# Designing an antibody against a bacterial monooxygenase family protein

The target is a bacterial protein of the antibiotic biosynthesis monooxygenase family, or possibly one domain of it.

Target sequence: MITESVILSVKPGLEQESEACFKQDSTLIASIDGYLEHRLQTCIEHPGEYLLTVEWETLHTVGFRKSKQYVEWKEMLHHFYEPFPNVLHDQTIFSNHK

Starting antibody Fv: VH: QVQLVQSGAEVKKPGSSVKVSCKASGYTFTSHAIHWVRQAPGQGLEWMGWIFPDNGETQYNEKFKGRVTITADKSTSTAYMELSSLRSEDTAVYYCARSFRGIYYWGQGTTVTVSS VL: DIQMTQSPSSLSASVGDRVTITCKASQNLDNRLAWYQQKPGKAPKSLISSASTLQSGVPSRFSGSGSGTDFTLTISSLQPEDFATYFCQQTLDWPDTFGQGTKVEIK

Predicted complex (target, then binder):
Amino acid sequence: MITESVILSVKPGLEQESEACFKQDSTLIASIDGYLEHRLQTCIEHPGEYLLTVEWETLHTVGFRKSKQYVEWKEMLHHFYEPFPNVLHDQTIFSNHK
Amino acid sequence: QVQLVQSGAEVKKPGSSVKVSCKASGYTFTSHAIHWVRQAPGQGLEWMGWIFPDNGETQYNEKFKGRVTITADKSTSTAYMELSSLRSEDTAVYYCARSFRGIYYWGQGTTVTVSS
Amino acid sequence: DIQMTQSPSSLSASVGDRVTITCKASQNLDNRLAWYQQKPGKAPKSLISSASTLQSGVPSRFSGSGSGTDFTLTISSLQPEDFATYFCQQTLDWPDTFGQGTKVEIK
């Protein structure tokens, strides 16, 4: 499993609109082969900052940014964000669960 | 109203380059991809690539073997397609198109003729 | 690349006829298919998206159906302005690919 993560910094005053648009369009990410789950979390310390995480089966299938769905997602959402999102991919090496 | 206005027709010699412009209006230029699609006389449509003007990100059809370069100028809301090392089979109408939700909104087309 | 095969390549029809054009994909598209109309010397015009969604301003005599690999554009009662070439486009994956076109001519 590969975790894709990105900090989304929403332009001031657009927070509610960006959240509504994200929810409406979140199925674009879910339609990609190898998708497992995703979540959008707001940063408590920095209003207007969000953490998007997407779980993928493998790095080989982490293909969202190569997909047509990526272009569609950018057209609907990317104008909310400044600066450009920087995407990272991580592999779990340890987890502990209560 | 969305409008895409392309530069005028061009006649070129084999081995040269052509640069076609596409000026956009009626929408937020940086929020949509611009695609380039060509159509040879009596033939179907052939996708060449796209640019996303907000960060200049591109994707190209490998068929063109690095001969195509797509750029955008945010200050003028204009996209450009440059095709190098022209051949007679590059004679076609070249369209720019703005995409939204998988649907293209097309410019009027630019005829490029490559005469041997 | 996803191959798109249209049939027929051309047809002759009269005003009022029901016209059916088919498009076959080399792999499953789900509903990611669009239809365009093109008249000579003009840019293509969008008719149908997502296999069956009629675009704004397109007459209701146009309809799209199908999913997966087999898709159909139907004109229920052909009008004089419908004599044109029609293309399908897969919208699933890069590169974009188009059917070779179906020319609808006056009989």
């Amino acid at each position: 499993m590969i975790t894709e993560s990105v900090i989304l910094s929403v332009k001031p005053g657009l927070e509610q609109e960006s959240e509504a648009c994200f929810k409406q369009d979140s199925t674009l990410i879910a339609s990609i082969d190898g998708y497992l789950e995703h979540r959008l979390q707001t940063c408590i310390e920095h209003p207007g900052e969000y953490l998007l995480t997407v779980e993928w089966e493998t790095l080989h299938t982490v293909g969202f940014r190569k997909s047509k769905q990526y272009v569609e997602w950018k057209e609907m959402l990317h104008h909310f964000y400044e600066p450009f999102p920087n995407v990272l991919h991580d592999q779990t090496i340890f987890s502990n669960h209560k | 109203q969305v409008q895409l206005v392309q530069s005028g027709a061009e006649v070129k010699k084999p081995g040269s380059s052509v640069k076609v412009s596409c000026k956009a209006s009626g929408y937020t230029f940086t929020s949509h991809a611009i695609h380039w699609v060509r159509q040879a006389p009596g033939q179907g449509l052939e996708w060449m690539g796209w640019i996303f003007p907000d960060n200049g990100e591109t994707q190209y059809n490998e068929k063109f073997k690095g001969r195509v370069t797509i750029t955008a100028d945010k200050s003028t809301s204009t996209a450009y397609m440059e095709l190098s090392s022209l051949r007679s089979e590059d004679t076609a109408v070249y369209y720019c198109a703005r995409s939204f939700r998988g649907i293209y909104y097309w410019g009027q087309g630019t005829t490029v003729t490559v005469s041997s | 690349d996803i191959q798109m095969t249209q049939s027929p390549s051309s047809l002759s029809a009269s005003v009022g006829d029901r016209v059916t054009i088919t498009c076959k994909a080399s792999q499953n598209l789900d509903n990611r298919l669009a239809w365009y109309q093109q008249k000579p010397g003009k840019a293509p015009k969008s008719l149908i998206s997502s296999a069956s969604t009629l675009q704004s301003g397109v007459p209701s005599r146009f309809s799209g159906s199908g999913s997966g690999t087999d898709f159909t554009l139907t004109i229920s009662s052909l009008q004089p302005e419908d004599f044109a070439t029609y293309f399908c486009q897969q919208t699933l994956d890069w590169p974009d690919t188009f059917g070779q076109g179906t020319k609808v001519e006056i009989k």

The site is a mostly helical stretch of the target from R65 to H79, together with F84 in a loop. Antibody residues are marked HC (heavy chain) or LC (light chain) and numbered sequentially along each chain.

All structures and binding effects described here are computed rather than measured. Each trial starts from the baseline, the best design so far, and its changes carry forward only if they improve on it.

## Trial 1: HC F52L/D54N

Problem: In CDR-H2, HC F52 rests against target K74 and E75, and HC D54 against target F84. With HC F52L/D54N, how would the antibody fare relative to the baseline?

Solution: Far worse, by prediction. No reliable pose emerges. Leucine may fail to replace the broad aromatic surface, but the effects of the two changes cannot be separated.

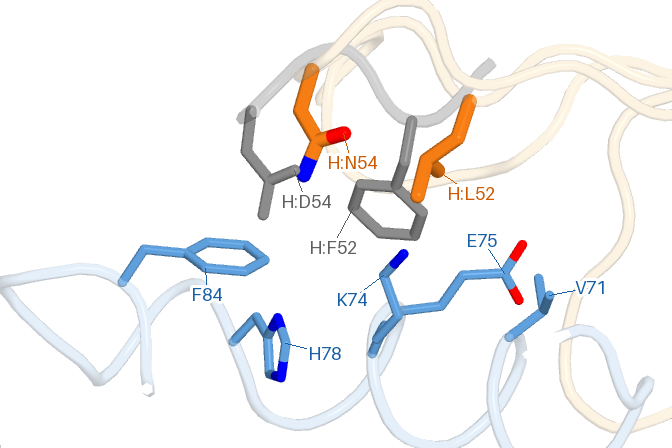
HC F52L/D54N is shown with old side chains in gray, new ones in orange, and target V71, K74, E75, H78 and F84 in blue. In every panel, a dashed line is a polar contact in that particular model; a bond that most other predictions lack is treated as absent in the text.

## Trial 2: HC D54E

Problem: HC D54 lies against target F84. Is binding gained or reduced when HC D54E lengthens this acid?

Solution: Neither; predicted binding is about the same. Glutamate keeps the contact and hydrogen-bonds to target H78, a gain perhaps offset by the cost of ordering a more flexible side chain.

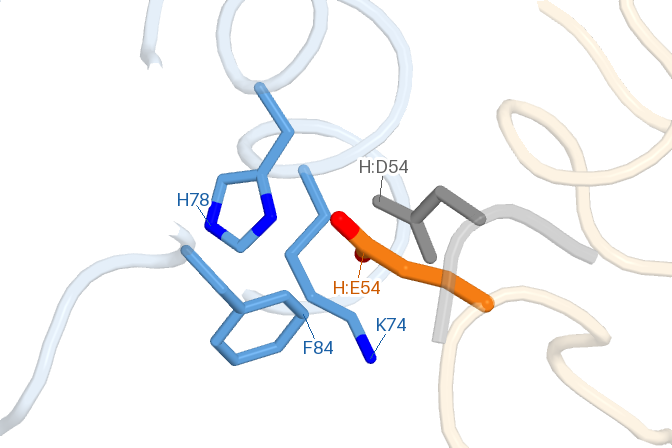
HC D54E appears with target K74, H78 and F84.

## Trial 3: LC R32V/W94Y

Problem: LC R32 in CDR-L1 touches target Q69 and forms a salt bridge with E72. LC W94 in CDR-L3 covers target S67, K68 and V71. Would LC R32V/W94Y disrupt binding?

Solution: Yes, severe disruption is predicted, and the antibody's placement becomes uncertain. Valine cannot form the salt bridge, a plausible cause, though the tyrosine may also contribute.

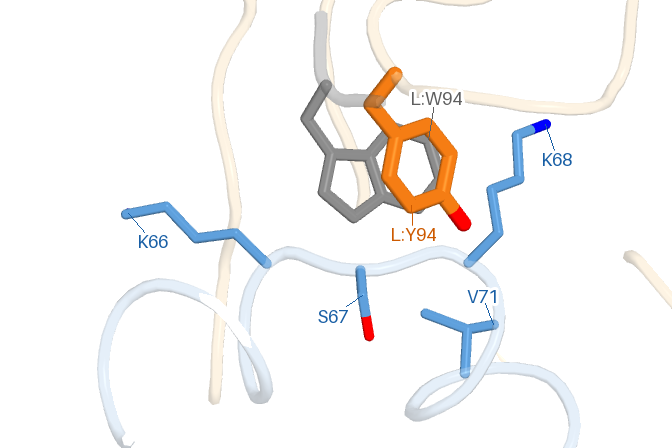
LC W94Y appears with target K66, S67, K68 and V71.

## Trial 4: HC S31R

Problem: HC S31 in CDR-H1 only grazes target K74, E75 and H79. Is HC S31R a change you would regret ordering?

Solution: Not really; computed binding is essentially unchanged. Arginine lies against target H79 and hydrogen-bonds to it, while HC D54 loses contact with target F84. The gain and loss may cancel.

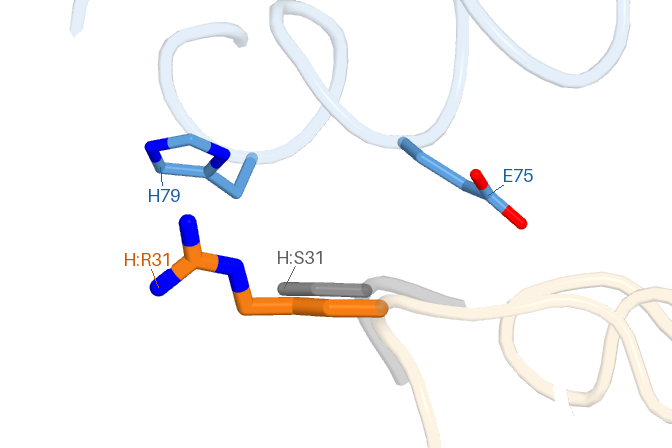
HC S31R is drawn with target E75 and H79.

## Trial 5: HC W50I/F100R

Problem: HC W50 in CDR-H2 sits on target V71, and HC F100 in CDR-H3 brushes target E75. Is the HC W50I/F100R variant predicted to bind more strongly?

Solution: No, it is predicted to bind far more weakly, without a dependable pose. Reduced hydrophobic cover for target V71, a poorly accommodated arginine, or both could be responsible.

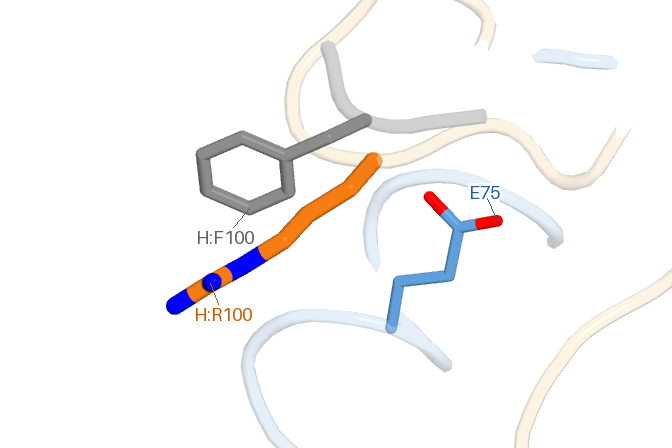
HC F100R is drawn with target E75.

## Trial 6: HC F100Y

Problem: HC F100 scarcely reaches target E75. Were HC F100Y to add a hydroxyl to its ring, how would the antibody fare?

Solution: Likely on par with the baseline. Tyrosine only skims target E75 and M76, so the hydroxyl seems to find no useful partner.

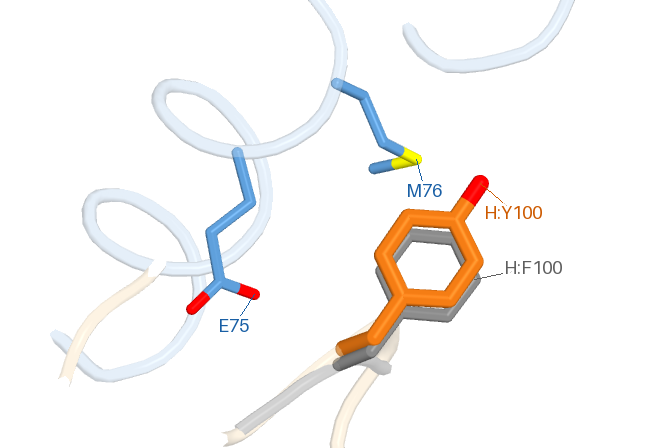
HC F100Y is shown with target E75 and M76.

## Trial 7: HC N55V/LC T91S

Problem: HC N55 in CDR-H2 leans on target F84, while LC T91 in CDR-L3 just reaches target K68. Is binding gained or reduced with HC N55V/LC T91S?

Solution: Neither, according to the prediction. Valine still meets target F84, and serine makes only marginal contact with target K68 and E72. The pair apparently preserves the interface without adding to it.

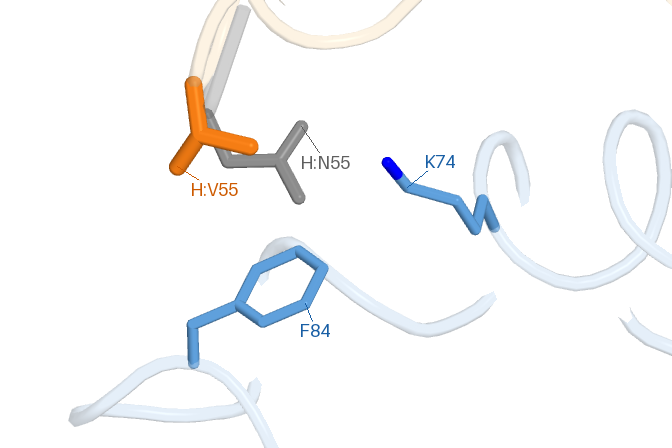
HC N55V is shown with target K74 and F84.

## Trial 8: HC F52Y/D54P

Problem: HC F52 lies along target K74 and E75, and HC D54 meets target F84. Would HC F52Y/D54P disrupt binding?

Solution: Yes, predicted binding is weaker, and the pose is unresolved. Proline may distort the loop by restricting its backbone, or the tyrosine hydroxyl may fit poorly against the helix.

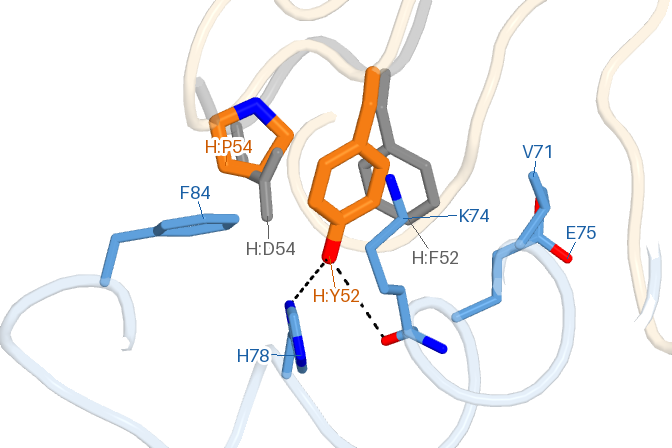
HC F52Y/D54P appears with target V71, K74, E75, H78 and F84.

## Trial 9: HC G102Y/LC R32I

Problem: HC G102 in CDR-H3 hardly contacts target E72. LC R32 forms a salt bridge with that glutamate and touches target Q69. Would you regret ordering HC G102Y/LC R32I?

Solution: Probably; computed binding gets far worse, and no trustworthy pose remains. Isoleucine removes a charge partner for target E72, and tyrosine may crowd the space beside it. Either could account for the loss.

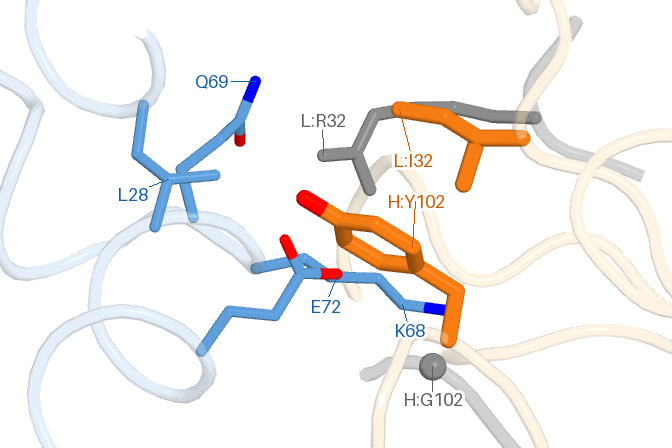
The HC G102Y/LC R32I variant is laid onto the earlier design's pose, with target L28, K68, Q69 and E72.

## Trial 10: HC N55D/G102S

Problem: HC N55 touches target F84, and HC G102 makes glancing contact with target E72. Is the HC N55D/G102S variant predicted to bind more strongly?

Solution: Yes, it is expected to bind far more strongly, and it becomes the baseline. HC D55 forms a salt bridge with target K74, hydrogen-bonds to H78, and nestles against H78 and F84. HC S102 hydrogen-bonds to target E72.

Nearby, HC W50 gains contact with target Y70, and HC F52 and D54 with target H78. Small polar side chains seem to supply partners for the target's charges without crowding, though neither change can be credited alone.

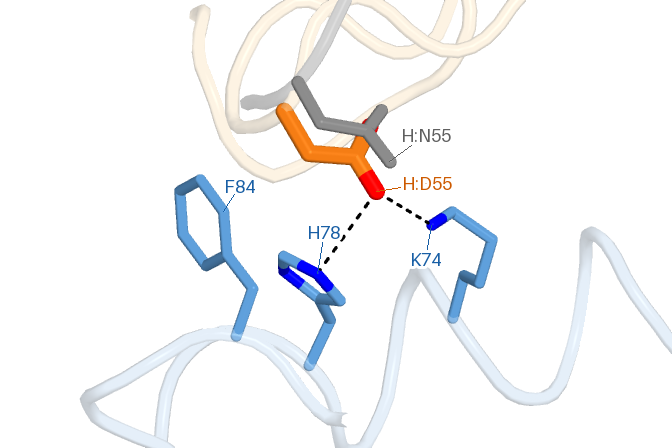
HC N55D appears with target K74, H78 and F84.

## Trial 11: HC S99R/R101Y

Problem: In CDR-H3, HC S99 hydrogen-bonds to target E75. HC R101 bonds to the same residue through its backbone and rests on target M76. How would HC S99R/R101Y fare against the baseline?

Solution: Far worse, the prediction says. HC R99 forms salt bridges with target E72 and E75 but approaches the like charge of target K68, while HC Y101 still meets target M76.

Other contacts form, including a hydrogen bond from HC H35 to target E75. However, HC A33 loses its backbone bond to that glutamate, and HC W50 and F52 lose target Y70 and H78, respectively. Repulsion and added bulk may outweigh the new salt bridges.

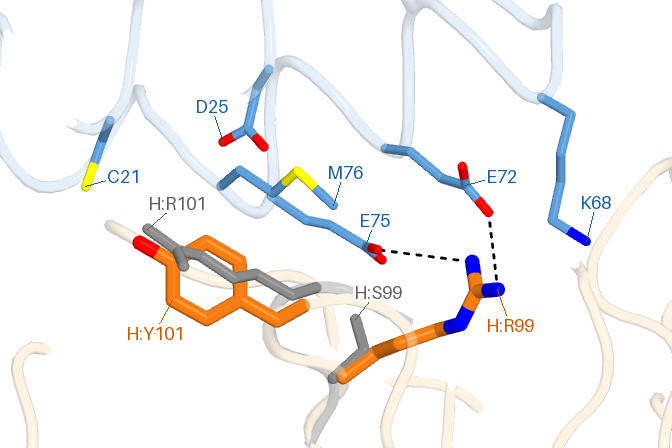
HC S99R/R101Y is shown with the old antibody laid onto the new pose, beside target C21, D25, K68, E72, E75 and M76.

## Trial 12: LC R32W

Problem: LC R32 pairs with target E72 and lies against Q69. Is binding gained or reduced with LC R32W?

Solution: Greatly reduced, by prediction. Tryptophan presses on target L28, Q69 and E72, but the salt bridge disappears. So do the hydrogen bonds from HC D55 to target H78 and from HC Q59 to the target R65 backbone, along with the contact between HC W50 and target Y70. This single change suggests that bulk cannot substitute for charge pairing here.

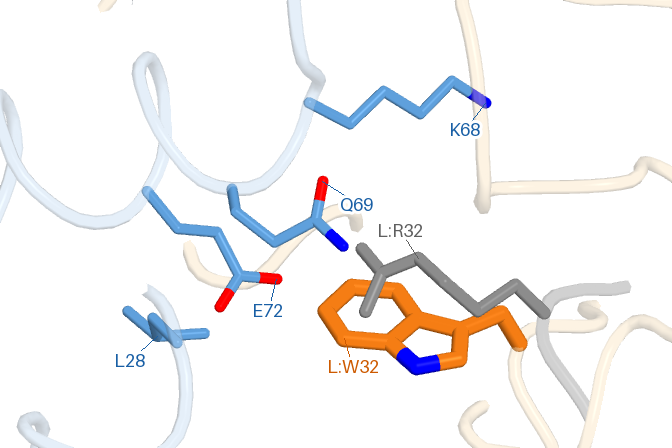
LC R32W is drawn with target L28, K68, Q69 and E72.

## Trial 13: HC R101S

Problem: HC R101 touches target M76, and its backbone hydrogen-bonds to target E75. Would HC R101S disrupt binding?

Solution: No, modelled binding looks undisturbed, and the baseline stays. Serine keeps the backbone bond but gives up target M76, suggesting that the long side chain contributes little.

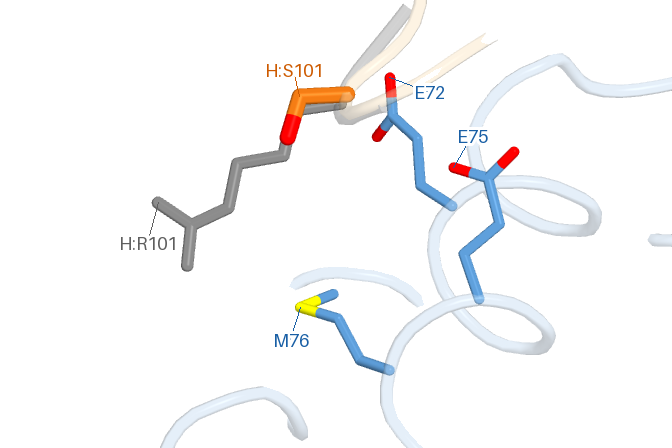
HC R101S is drawn with target E72, E75 and M76.

## Trial 14: HC S31R

Problem: In the current baseline, HC S31 lightly brushes target E75 and H79. Would you regret ordering HC S31R in this setting?

Solution: Not really; predicted binding stays about level, so the change is not kept. Arginine settles against target H79 and HC F100 against target M76, but these contacts apparently add little.

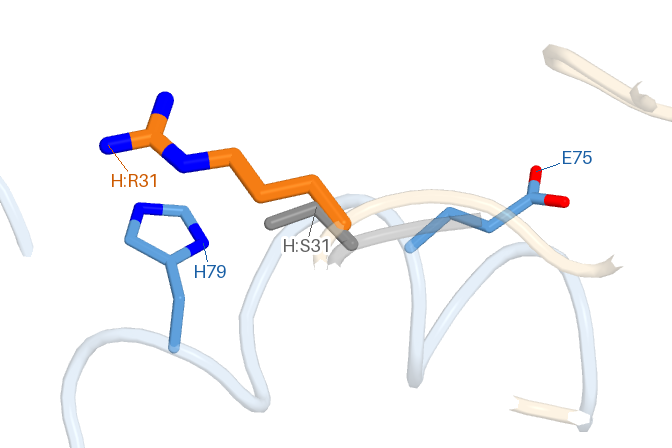
HC S31R appears with target E75 and H79.

## Trial 15: HC R101K/LC D96Q

Problem: HC R101 contacts target E75 and M76, while LC D96 in CDR-L3 holds target K68 in a salt bridge. Is the HC R101K/LC D96Q variant predicted to bind more strongly?

Solution: No, its computed binding is far weaker. Lysine preserves the arginine's contacts, but glutamine scarcely reaches target K68, which also loses its bond to the LC Q90 backbone and sits near the positive LC R32. Contacts from LC R32 to target Q69 and HC Q59 to target R65 vanish too.

Since HC position 101 tolerates serine, the lost salt bridge is the likelier cause, although LC D96Q is not tested alone.

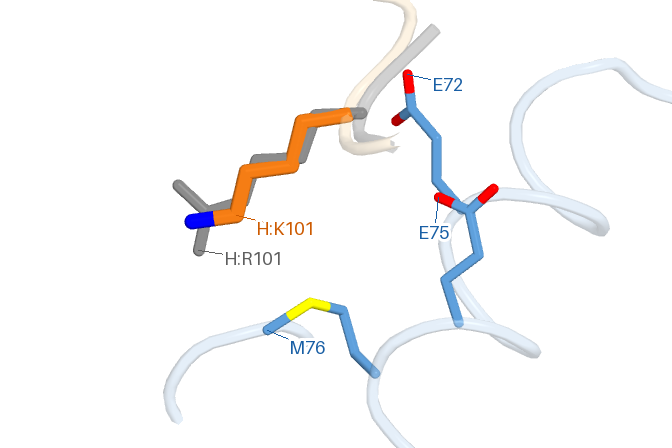
HC R101K appears with target E72, E75 and M76.

## Trial 16: HC S31R/D54N

Problem: HC S31 skims target E75 and H79. HC D54 now hydrogen-bonds to target H78 and lies against H78 and F84. Were the antibody to carry HC S31R/D54N, how would it fare?

Solution: Likely better than the baseline, so both changes carry forward. Arginine rests on target H79, and asparagine retains the aspartate's contacts.

HC S31R alone is neutral on this baseline, which points to HC D54N, by itself or together with the arginine. The contacts do not explain the gain, though removing a negative charge beside HC D55 and E57 might ease repulsion within the loop.

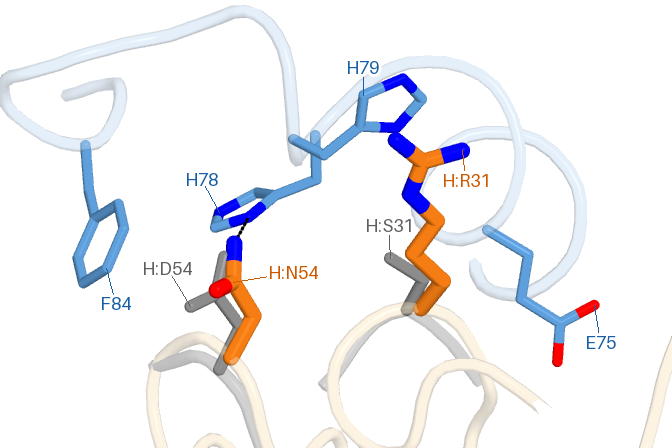
HC S31R/D54N is shown with target E75, H78, H79 and F84.

## Trial 17: HC R31L/F52D

Problem: HC R31 meets target H79, and HC F52 spans target K74, E75 and H78. Is binding gained or reduced with HC R31L/F52D?

Solution: Predicted binding is sharply reduced, and the antibody cannot be placed reliably. Aspartate removes the ring and may put a negative charge near target E75. That is a plausible cause, but the leucine could contribute too.

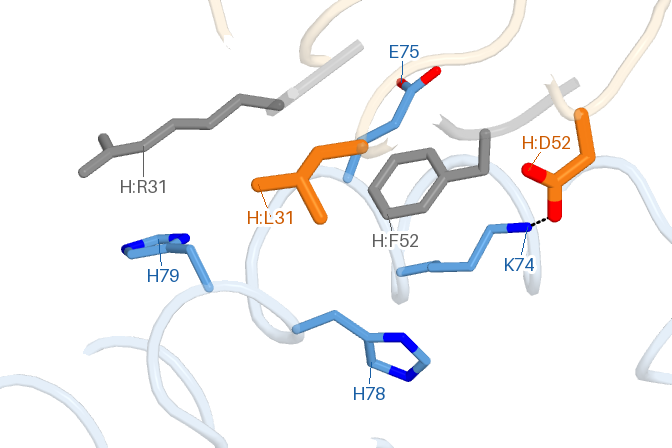
HC R31L/F52D is shown with target K74, E75, H78 and H79.

## Trial 18: LC W94F

Problem: LC W94 lies against target K66, K68 and V71. It hydrogen-bonds to the target S67 backbone, and its own backbone bonds to that of target K66. Would LC W94F disrupt binding?

Solution: No, it is predicted to enhance binding, and the change is kept. Phenylalanine retains the backbone bond to target K66 and fits against S67, K68 and V71, without the hydrogen bond to S67. Target K68 exchanges its bond to the LC Q90 backbone for one to HC Y104. The smaller ring may let this region settle more comfortably.

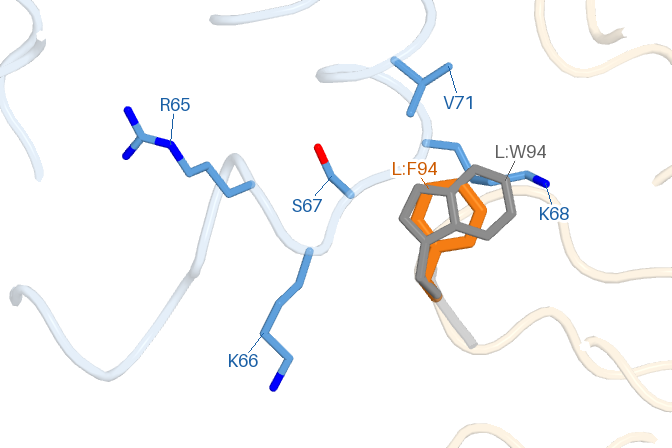
LC W94F is drawn with target R65, K66, S67, K68 and V71.

## The resulting design

The best design carries HC S31R/D54N/N55D/G102S and LC W94F. It is predicted to bind far better than the starting antibody, and its interface is modelled with confidence.

Final sequence: VH: QVQLVQSGAEVKKPGSSVKVSCKASGYTFTRHAIHWVRQAPGQGLEWMGWIFPNDGETQYNEKFKGRVTITADKSTSTAYMELSSLRSEDTAVYYCARSFRSIYYWGQGTTVTVSS VL: DIQMTQSPSSLSASVGDRVTITCKASQNLDNRLAWYQQKPGKAPKSLISSASTLQSGVPSRFSGSGSGTDFTLTISSLQPEDFATYFCQQTLDFPDTFGQGTKVEIK

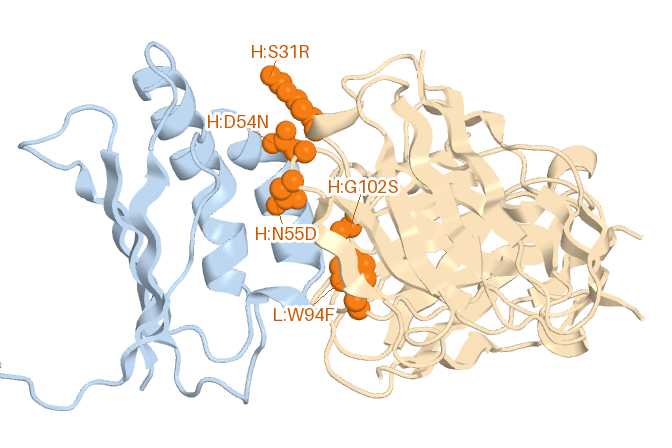
The whole complex shows the target in pale blue and the antibody in pale orange, with side chains that differ from the start as orange spheres.

## What this target wants from a binder

The predictions favor well-placed partners for the site's charges. Acids suit the lysines: LC D96 pairs with target K68, and HC D55 and E57 with target K74. Target E72 takes the positive LC R32 and the small hydroxyl of HC S102, while target E75 takes HC S99 and the HC A33 backbone.

They also favor aromatic surfaces along the helix: HC W50 against target Y70 and V71, HC F52 against target K74, E75 and H78, and phenylalanine over tryptophan at LC position 94. Near target H78 and H79, neutral HC N54 combined with HC R31 is preferred. There is some freedom in CDR-H3, where HC F100Y and HC R101S each make little difference.

The predictions argue against removing the charge at LC R32 or D96, replacing HC W50 or F52, and putting bulky residues at HC positions 99 or 102. Except for LC R32, these warnings rest on paired changes, so the contribution of each position remains an inference.